Substitutions in a minibinder against a Methanobrevibacter metal-binding protein

The binder covers two neighbouring patches on its target, a metal-binding protein from Methanobrevibacter. One is a helix lined with arginines and lysines. The other is mostly loop, with exposed backbone, several methionines, a phenylalanine and more lysines. All structures and outcomes described here are computed predictions about the interface, not measurements.

Target sequence, possibly one domain of the protein: MKGISKLTADVDVAEFVEKYVDVERFQGLCKDCEDYGKNWSCPPFEFEVMDVWNSFNKLKIIAFKIDFDEDELVREYDDRELDFILKRVERMKIKLMNEIYMLEDENSYGLFLGKCNLCMKCTREFGMQCKMPFKMRYSIESLGGNVDQCIEDIFDFKILYAENNHLPEYIIFVGGLLYEKNNLE

Starting binder, 88 residues: SLEAYNMAYDLLKAMIDLGEDGAFELFYDLYESVKDNGGDLMDWFIYVWQAYQDLVEELDDDGEDAFDRIYDVIERVYKEWLEEFEAQ

The predicted pose of the binder on its target:
Amino acid sequence: MKGISKLTADVDVAEFVEKYVDVERFQGLCKDCEDYGKNWSCPPFEFEVMDVWNSFNKLKIIAFKIDFDEDELVREYDDRELDFILKRVERMKIKLMNEIYMLEDENSYGLFLGKCNLCMKCTREFGMQCKMPFKMRYSIESLGGNVDQCIEDIFDFKILYAENNHLPEYIIFVGGLLYEKNNLE
Amino acid sequence: SLEAYNMAYDLLKAMIDLGEDGAFELFYDLYESVKDNGGDLMDWFIYVWQAYQDLVEELDDDGEDAFDRIYDVIERVYKEWLEEFEAQ
């Protein structure tokens, strides 16, 4: 592994919502996802997603880009070897999530680097309430955000996945921080 | 509970210095003990997973290969339990 880069951009929530958020469309796409209705951080939700966006003025987009060495990129891995590598990448995500938690204060709300992984299998799958509701966070994509387009437009990177028994050129995790709470009249 | 979390954390930490078979035997013995004494295995695995995440955070990159073995052991036993849980 070559290293990890941190990429950040601060944007207005109103502009981000106009360009990248379409709750009905992207939650509709989530219906075909394995985690739909099975993870408390994923749709369907019992709340209005736009209320979350509209509660804040600013969004800090936080992307972590993991680069692999040339030797790793040219190597063909079997499925077990890929699984071990991806598990190590997931462990790095644990530490990176703590960076987002540490940015939070009373006027901000962190967004996860994907679905909640605080449990090996979410209690939603068993019809049970979340056991850690104070630590669970939603993600930009679960709140209807087009993360792929956002990262391409702002940072000029495409989100890549492992293909053909090879590692991608890089892996990008995307989270954020909603901040500057609105003062409602 | 805090006691259950601390026991899980101490268990996982002890597994760091063991080989694959030793780590599996240690973890599986505790799993069977919880199961045989009528413990809530759902909550127990949640404590185990939280303890694993905290151990990874505390030790960072120092135990990379040990973390791979520990994760594999937890996952193997968790899948066995989950098959039994879902069959009932």
């Amino acid at each position: 592994m070559k290293g990890i880069s941190k990429l950040t951009a601060d944007v207005d929530v109103a502009e981000f919502v106009e360009k990248y958020v379409d709750v009905e469309r992207f939650q509709g796409l989530c219906k075909d996802c394995e985690d739909y209705g099975k993870n408390w951080s994923c749709p369907p939700f019992e709340f209005e997603v736009m209320d979350v966006w509209n509660s804040f003025n600013k969004l800090k987009i936080i992307a972590f880009k993991i680069d692999f060495d040339e030797d790793e990129l040219v190597r063909e891995y079997d499925d077990r070897e890929l699984d071990f590598i991806l598990k190590r990448v997931e462990r790095m995500k644990i530490k990176l999530m703590n960076e987002i938690y540490m940015l939070e204060d009373e006027n901000s709300y962190g967004l996860f680097l994907g679905k909640c992984n605080l449990c090996m299998k979410c209690t939603r799958e068993f019809g049970m309430q979340c056991k850690m509701p104070f630590k669970m966070r939603y993600s930009i994509e679960s709140l209807g955000g087009n993360v792929d387009q956002c990262i391409e437009d702002i940072f000029d990177f495409k989100i890549l996945y492992a293909e053909n028994n090879h590692l991608p050129e890089y892996i990008i995790f995307v989270g954020g921080l909603l901040y500057e709470k609105n003062n409602l009249e | 509970s805090l006691e259950a979390y601390n026991m899980a954390y101490d268990l996982l930490k002890a597994m760091i210095d063991l080989g694959e078979d030793g780590a599996f035997e240690l973890f599986y013995d505790l799993y069977e003990s919880v199961k045989d004494n009528g413990g809530d295995l759902m909550d127990w695995f949640i404590y185990v997973w939280q303890a694993y995440q905290d151990l990874v955070e505390e030790l960072d990159d120092d135990g990379e290969d040990a973390f791979d073995r520990i994760y594999d052991v937890i996952e193997r036993v968790y899948k066995e339990w989950l098959e039994e849980f879902e069959a009932q």

The binder faces the target with its third and fourth helices, reaching from the target's helical Arg88 and Arg91 to its Met120 and Phe126. Each round compares a variant with the baseline, the best design up to that point.

Round 1. What does Gln53→Asn, in binder helix 3, do to predicted affinity?

Result: It stays about the same, and the baseline stands. Gln53 lies against target Ile94 and hydrogen-bonds to the backbone of target Asn117. Asparagine, one carbon shorter, keeps the first contact but loses the bond, which suggests that this bond contributes little on its own.

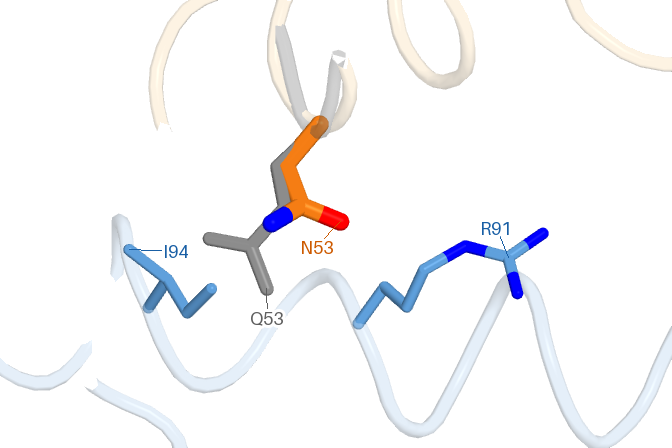
Gln53→Asn near target Arg91 and Ile94, with the old binder laid onto the new pose; the old side chain is gray, the new one orange and target residues blue. Each close-up shows one of several predicted models, with close polar atoms joined by dashes; the text counts only contacts that most of the models share.

Round 2. How does the binder fare with Tyr78→Trp in helix 4?

Result: It is predicted to bind about as tightly, so Tyr78 stays. Both rings rest against target Met120 and Lys121. The larger one finds no new partner, so either aromatic seems adequate here.

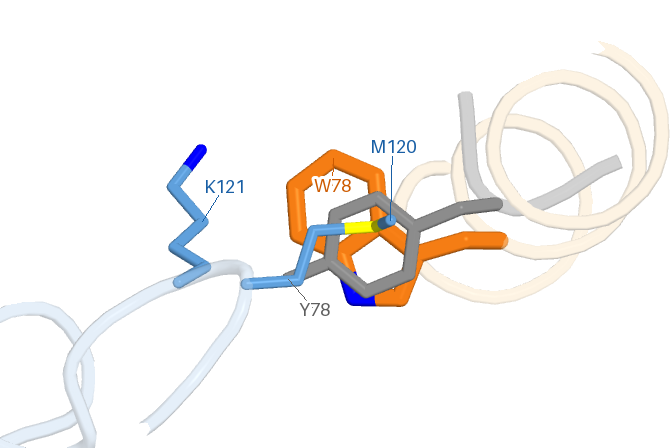
Tyr78→Trp beside target Met120 and Lys121.

Round 3. What follows from Ile74→Ala in binder helix 4?

Result: The variant is far less likely to bind, by the model, and is set aside. Ile74 sits against target Met120, whereas the alanine variant cannot be placed on the target with confidence. Its contacts are therefore unknown, though removing three carbons plausibly leaves a gap in the hydrophobic packing.

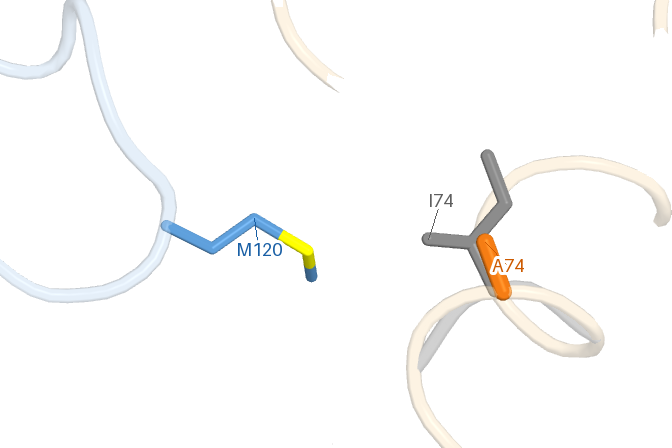
Ile74→Ala near target Met120, with the variant laid onto the earlier design's pose.

Round 4. What is the effect of Asp10→Ser in binder helix 1?

Result: Predicted affinity increases greatly, and this variant becomes the baseline. Neither residue makes a consistent contact with the target. Elsewhere, binder Asp61 gains a salt bridge to target Lys95 and binder Asp68 meets target Phe84, while binder Tyr71 leaves target Met120. Removing the charge may change how the binder's helices settle, but no direct contact explains the gain.

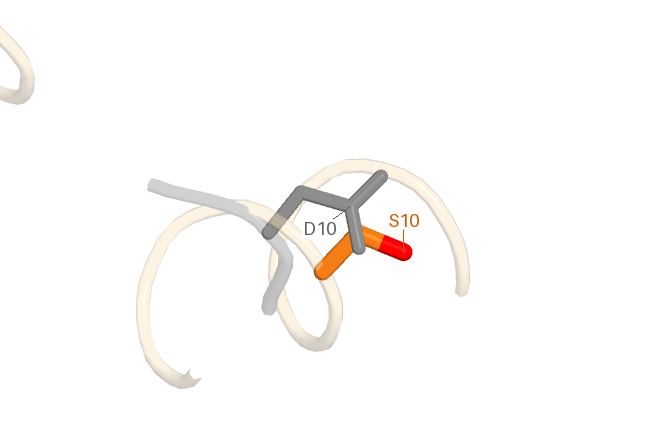
Asp10→Ser, with no target residue close enough to be drawn.

Round 5. How does Met42→Leu, in binder helix 3, compare with the baseline?

Result: The substitution is expected to leave affinity much as it was and is not kept. Leucine covers target Phe126 and Met128 as methionine does, consistent with their similar size and hydrophobicity. A new salt bridge from binder Glu86 to target Lys121 brings no evident benefit.

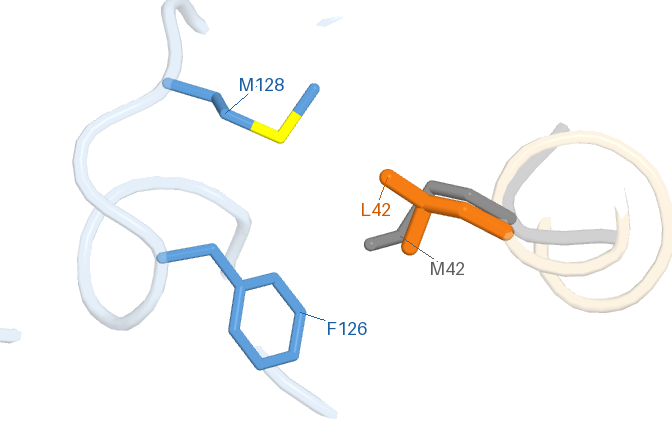
Met42→Leu beside target Phe126 and Met128.

Round 6. What happens with Ile74→Phe in binder helix 4?

Result: The variant is predicted to bind far more weakly, so Ile74 remains. Phenylalanine still touches target Met120, and binder Tyr71 regains that contact too, so the contacts do not explain the drop. Since alanine also fares badly, the position probably needs a particular size and shape as well as hydrophobicity.

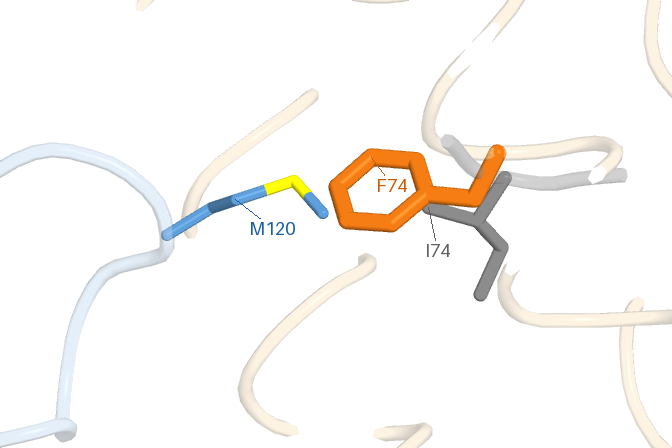
Ile74→Phe beside target Met120.

Round 7. What does the model make of Tyr71→Gln in binder helix 4?

Result: The substitution is expected to enhance affinity and joins the baseline. Tyr71 has no stable target partner at this stage, while glutamine hydrogen-bonds to target Arg91. A flexible amide may suit this charged surface better than a bulky ring. Binder Glu75 also gains contact with target Met120, although binder Trp49 and Val56 lose target Leu118 and Ile94, respectively.

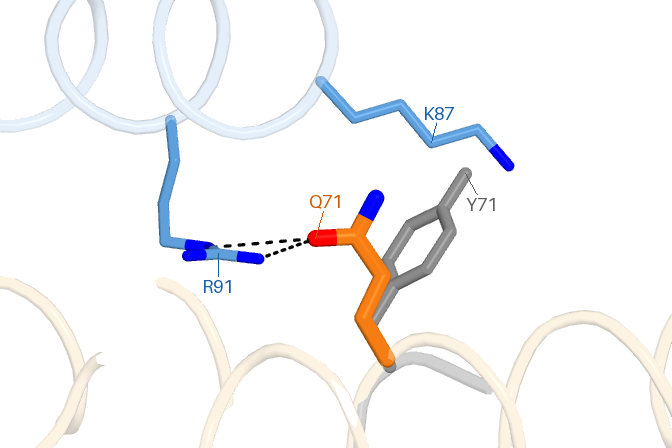
Tyr71→Gln near target Lys87 and Arg91.

Round 8. How does Asp61→Tyr, in binder helix 4, affect the prediction?

Result: Predicted affinity decreases sharply, and Asp61 stays. Aspartate forms a salt bridge with target Lys95, which tyrosine only grazes. Renewed contact between binder Val56 and target Ile94 does not compensate. The cost may come from the lost charge, from fitting a large ring at the start of the helix, or from both.

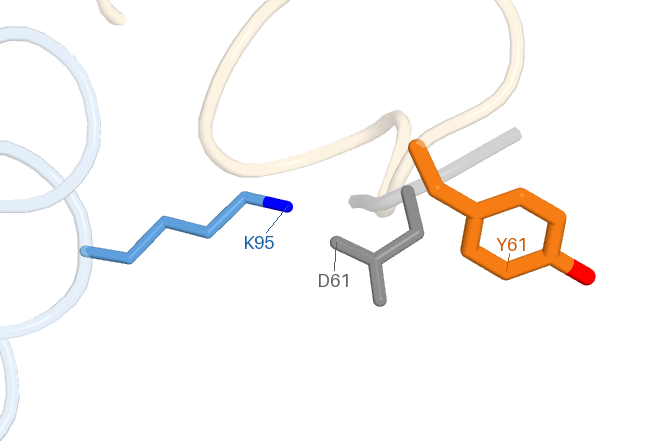
Asp61→Tyr near target Lys95.

Round 9. What comes of pairing Ile46→His in binder helix 3 with Leu82→Gln in helix 4?

Result: By the model, this variant is much less likely to bind, and neither substitution is kept. Ile46 contacts target Cys119 and Lys131; histidine trades the cysteine for target Met132. Leu82 lies against target Lys121 and Phe126; glutamine merely brushes the lysine.

Binder Trp49 and Gln50 also lose hydrogen bonds to target Asn117 and Lys135, and binder Phe85 leaves target Phe126, despite some new contact along the target helix. Polar replacements seem to loosen the hold on the loop patch, but their separate shares are unknown.

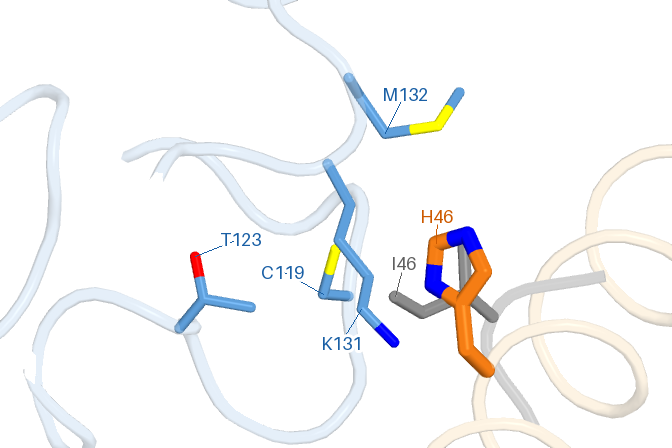
Ile46→His among target Cys119, Thr123, Lys131 and Met132.

Round 10. How does the binder fare with Met42→Phe in helix 3 and Phe67→Leu in helix 4?

Result: Predicted affinity holds roughly level, and the baseline is unchanged. Met42 here touches only target Phe126, while phenylalanine also reaches target Thr123 and Met128. Leu67 keeps the old ring's contact with target Arg91. The binder backbone gains hydrogen bonds to target Lys95 and Arg91, but binder Asp61 loses its salt bridge, so gains and losses may cancel.

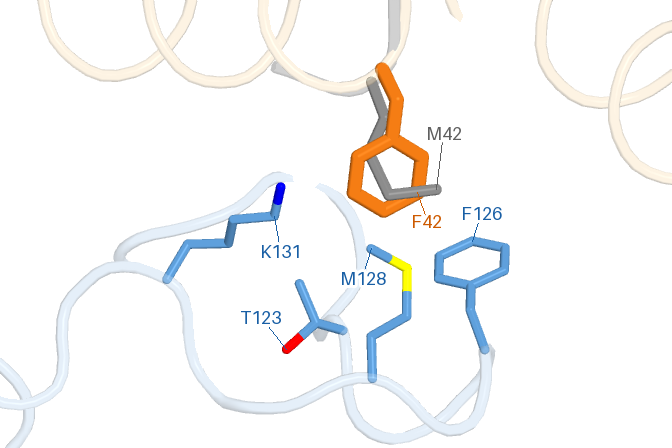
Met42→Phe among target Thr123, Phe126, Met128 and Lys131.

Round 11. What is the joint effect of Ala14→Glu in binder helix 1 and Glu57→Ile in helix 3?

Result: The variant is predicted to bind more tightly, and both substitutions enter the baseline. Position 14 has no lasting target contact in either form. Glu57 touches and hydrogen-bonds to target Asn98; isoleucine gives up the bond but nestles against target Ile94, Lys95 and Asn98. Broader nonpolar packing is a plausible reason, though an indirect contribution from Glu14 cannot be excluded.

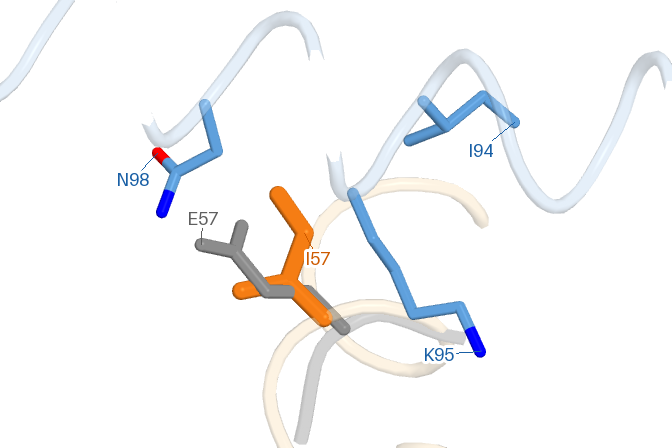
Glu57→Ile beside target Ile94, Lys95 and Asn98.

Round 12. What follows from Glu64→Lys in binder helix 4?

Result: This substitution is expected to reduce affinity and is dropped. Glu64 forms salt bridges with target Arg91 and Lys95, whereas lysine only skims target Arg88 and Arg91. Binder Asp61 and Gln71 lose their bonds to that helix as well. Repulsion between like charges probably outweighs the new salt bridges from binder Asp72 and Glu86 to target Lys87 and Lys121.

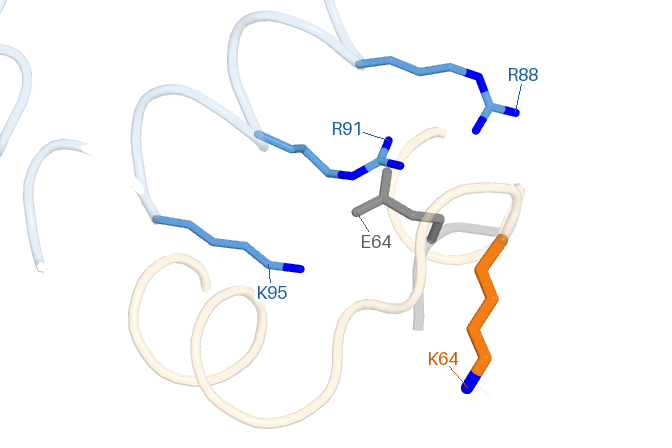
Glu64→Lys near target Arg88, Arg91 and Lys95.

Round 13. What does Phe67→Leu, in binder helix 4, do by itself?

Result: The variant is about as likely to bind, by the model, and Phe67 stays. Either side chain rests against target Arg91, so the ring appears optional. As in round 10, target Lys95 exchanges its salt bridge with binder Asp61 for a hydrogen bond to the backbone of binder Leu59. That bridge thus seems replaceable, and its loss may not fully explain round 8.

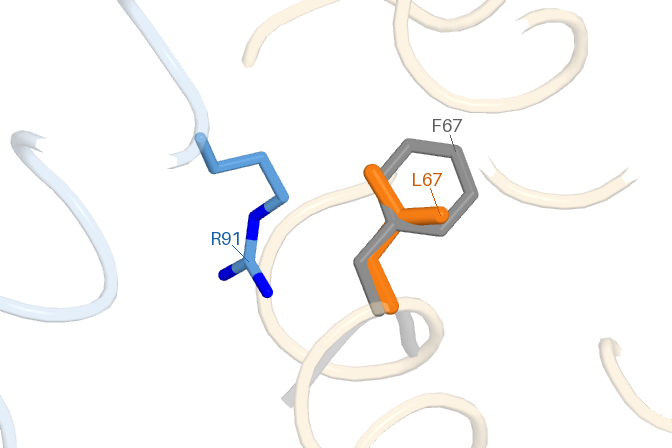
Phe67→Leu beside target Arg91.

Round 14. How does Tyr52→Phe, in binder helix 3, compare with the baseline?

Result: Little change in affinity is predicted, and Tyr52 is retained. Tyrosine scarcely reaches target Arg91, while phenylalanine settles against it. Neither the hydroxyl nor the closer contact appears to matter much.

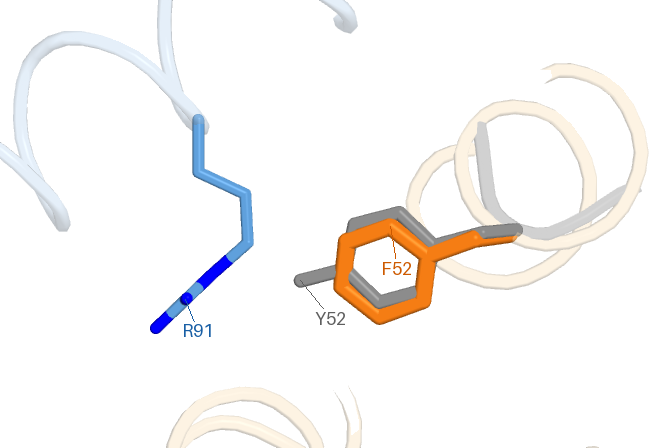
Tyr52→Phe beside target Arg91.

Round 15. What happens with Asp61→Glu in binder helix 4?

Result: The variant is predicted to bind about equally well, leaving the baseline as it is. Both acids form a salt bridge with target Lys95. Set beside the tyrosine result, this suggests that the position suits an acidic side chain of either length.

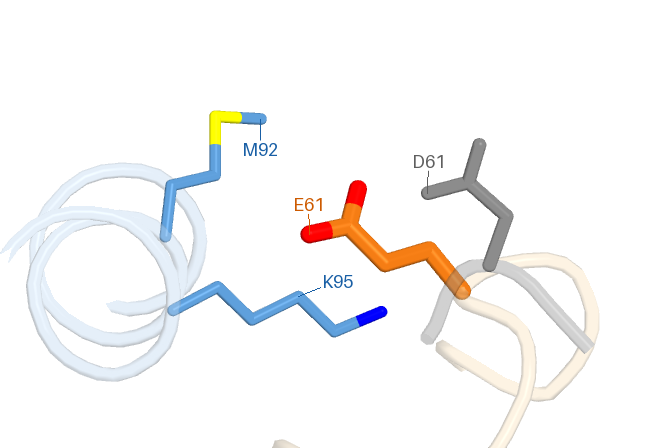
Asp61→Glu near target Met92 and Lys95.

Round 16. What is the effect of Trp49→Gly in binder helix 3?

Result: Predicted affinity decreases greatly, so Trp49 stays. Tryptophan covers target Cys119 and Met120 and hydrogen-bonds to the backbone of target Asn117. Glycine makes only a glancing contact with target Leu118. Binder Gln50 and Gln71 lose hydrogen bonds too, and a new salt bridge from binder Glu64 to target Arg88 does not make up the difference. Glycine probably leaves a cavity and may also destabilize the helix.

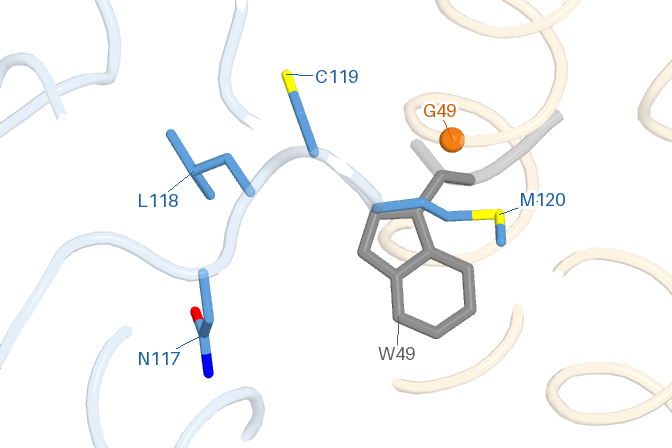
Trp49→Gly beside target Asn117, Leu118, Cys119 and Met120.

The best design in the series is the baseline from round 11, carrying Asp10→Ser, Ala14→Glu, Glu57→Ile and Tyr71→Gln. It is predicted to bind far more tightly than the start, and its interface is modelled with confidence.

Final sequence: SLEAYNMAYSLLKEMIDLGEDGAFELFYDLYESVKDNGGDLMDWFIYVWQAYQDLVIELDDDGEDAFDRIQDVIERVYKEWLEEFEAQ

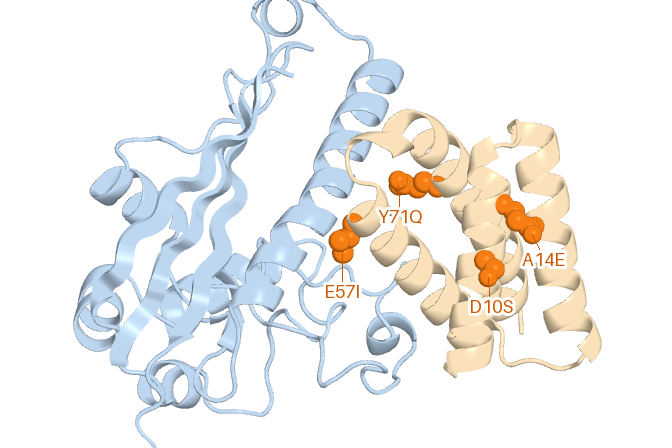
The final complex, with the target pale blue, the binder pale orange and side chains that differ from the start as orange spheres.

Against the target's loop patch, the predictions favor well-fitted hydrophobic side chains. Binder Trp49 supplies both bulk and a hydrogen bond to the target backbone, and binder Ile74 suits target Met120 far better than alanine or phenylalanine does. Binder Ile46 and Leu82 are best left nonpolar, though they were tested only together.

Against the target's basic helix, the predictions favor acids at binder positions 61 and 64 and a hydrogen-bonding glutamine at 71. Binder Asp60, Asp65 and Asp68 add salt bridges but were not varied. Binder Ile57 is favored in combination with Glu14, and Ser10 is favored despite lying away from the interface.

Binder positions 42, 52, 53, 67 and 78 accept similar side chains with little predicted change. The predictions argue against stripping the side chain from 49, shrinking or enlarging 74, making both 46 and 82 polar, or placing a bulky ring at 61 or a positive charge at 64.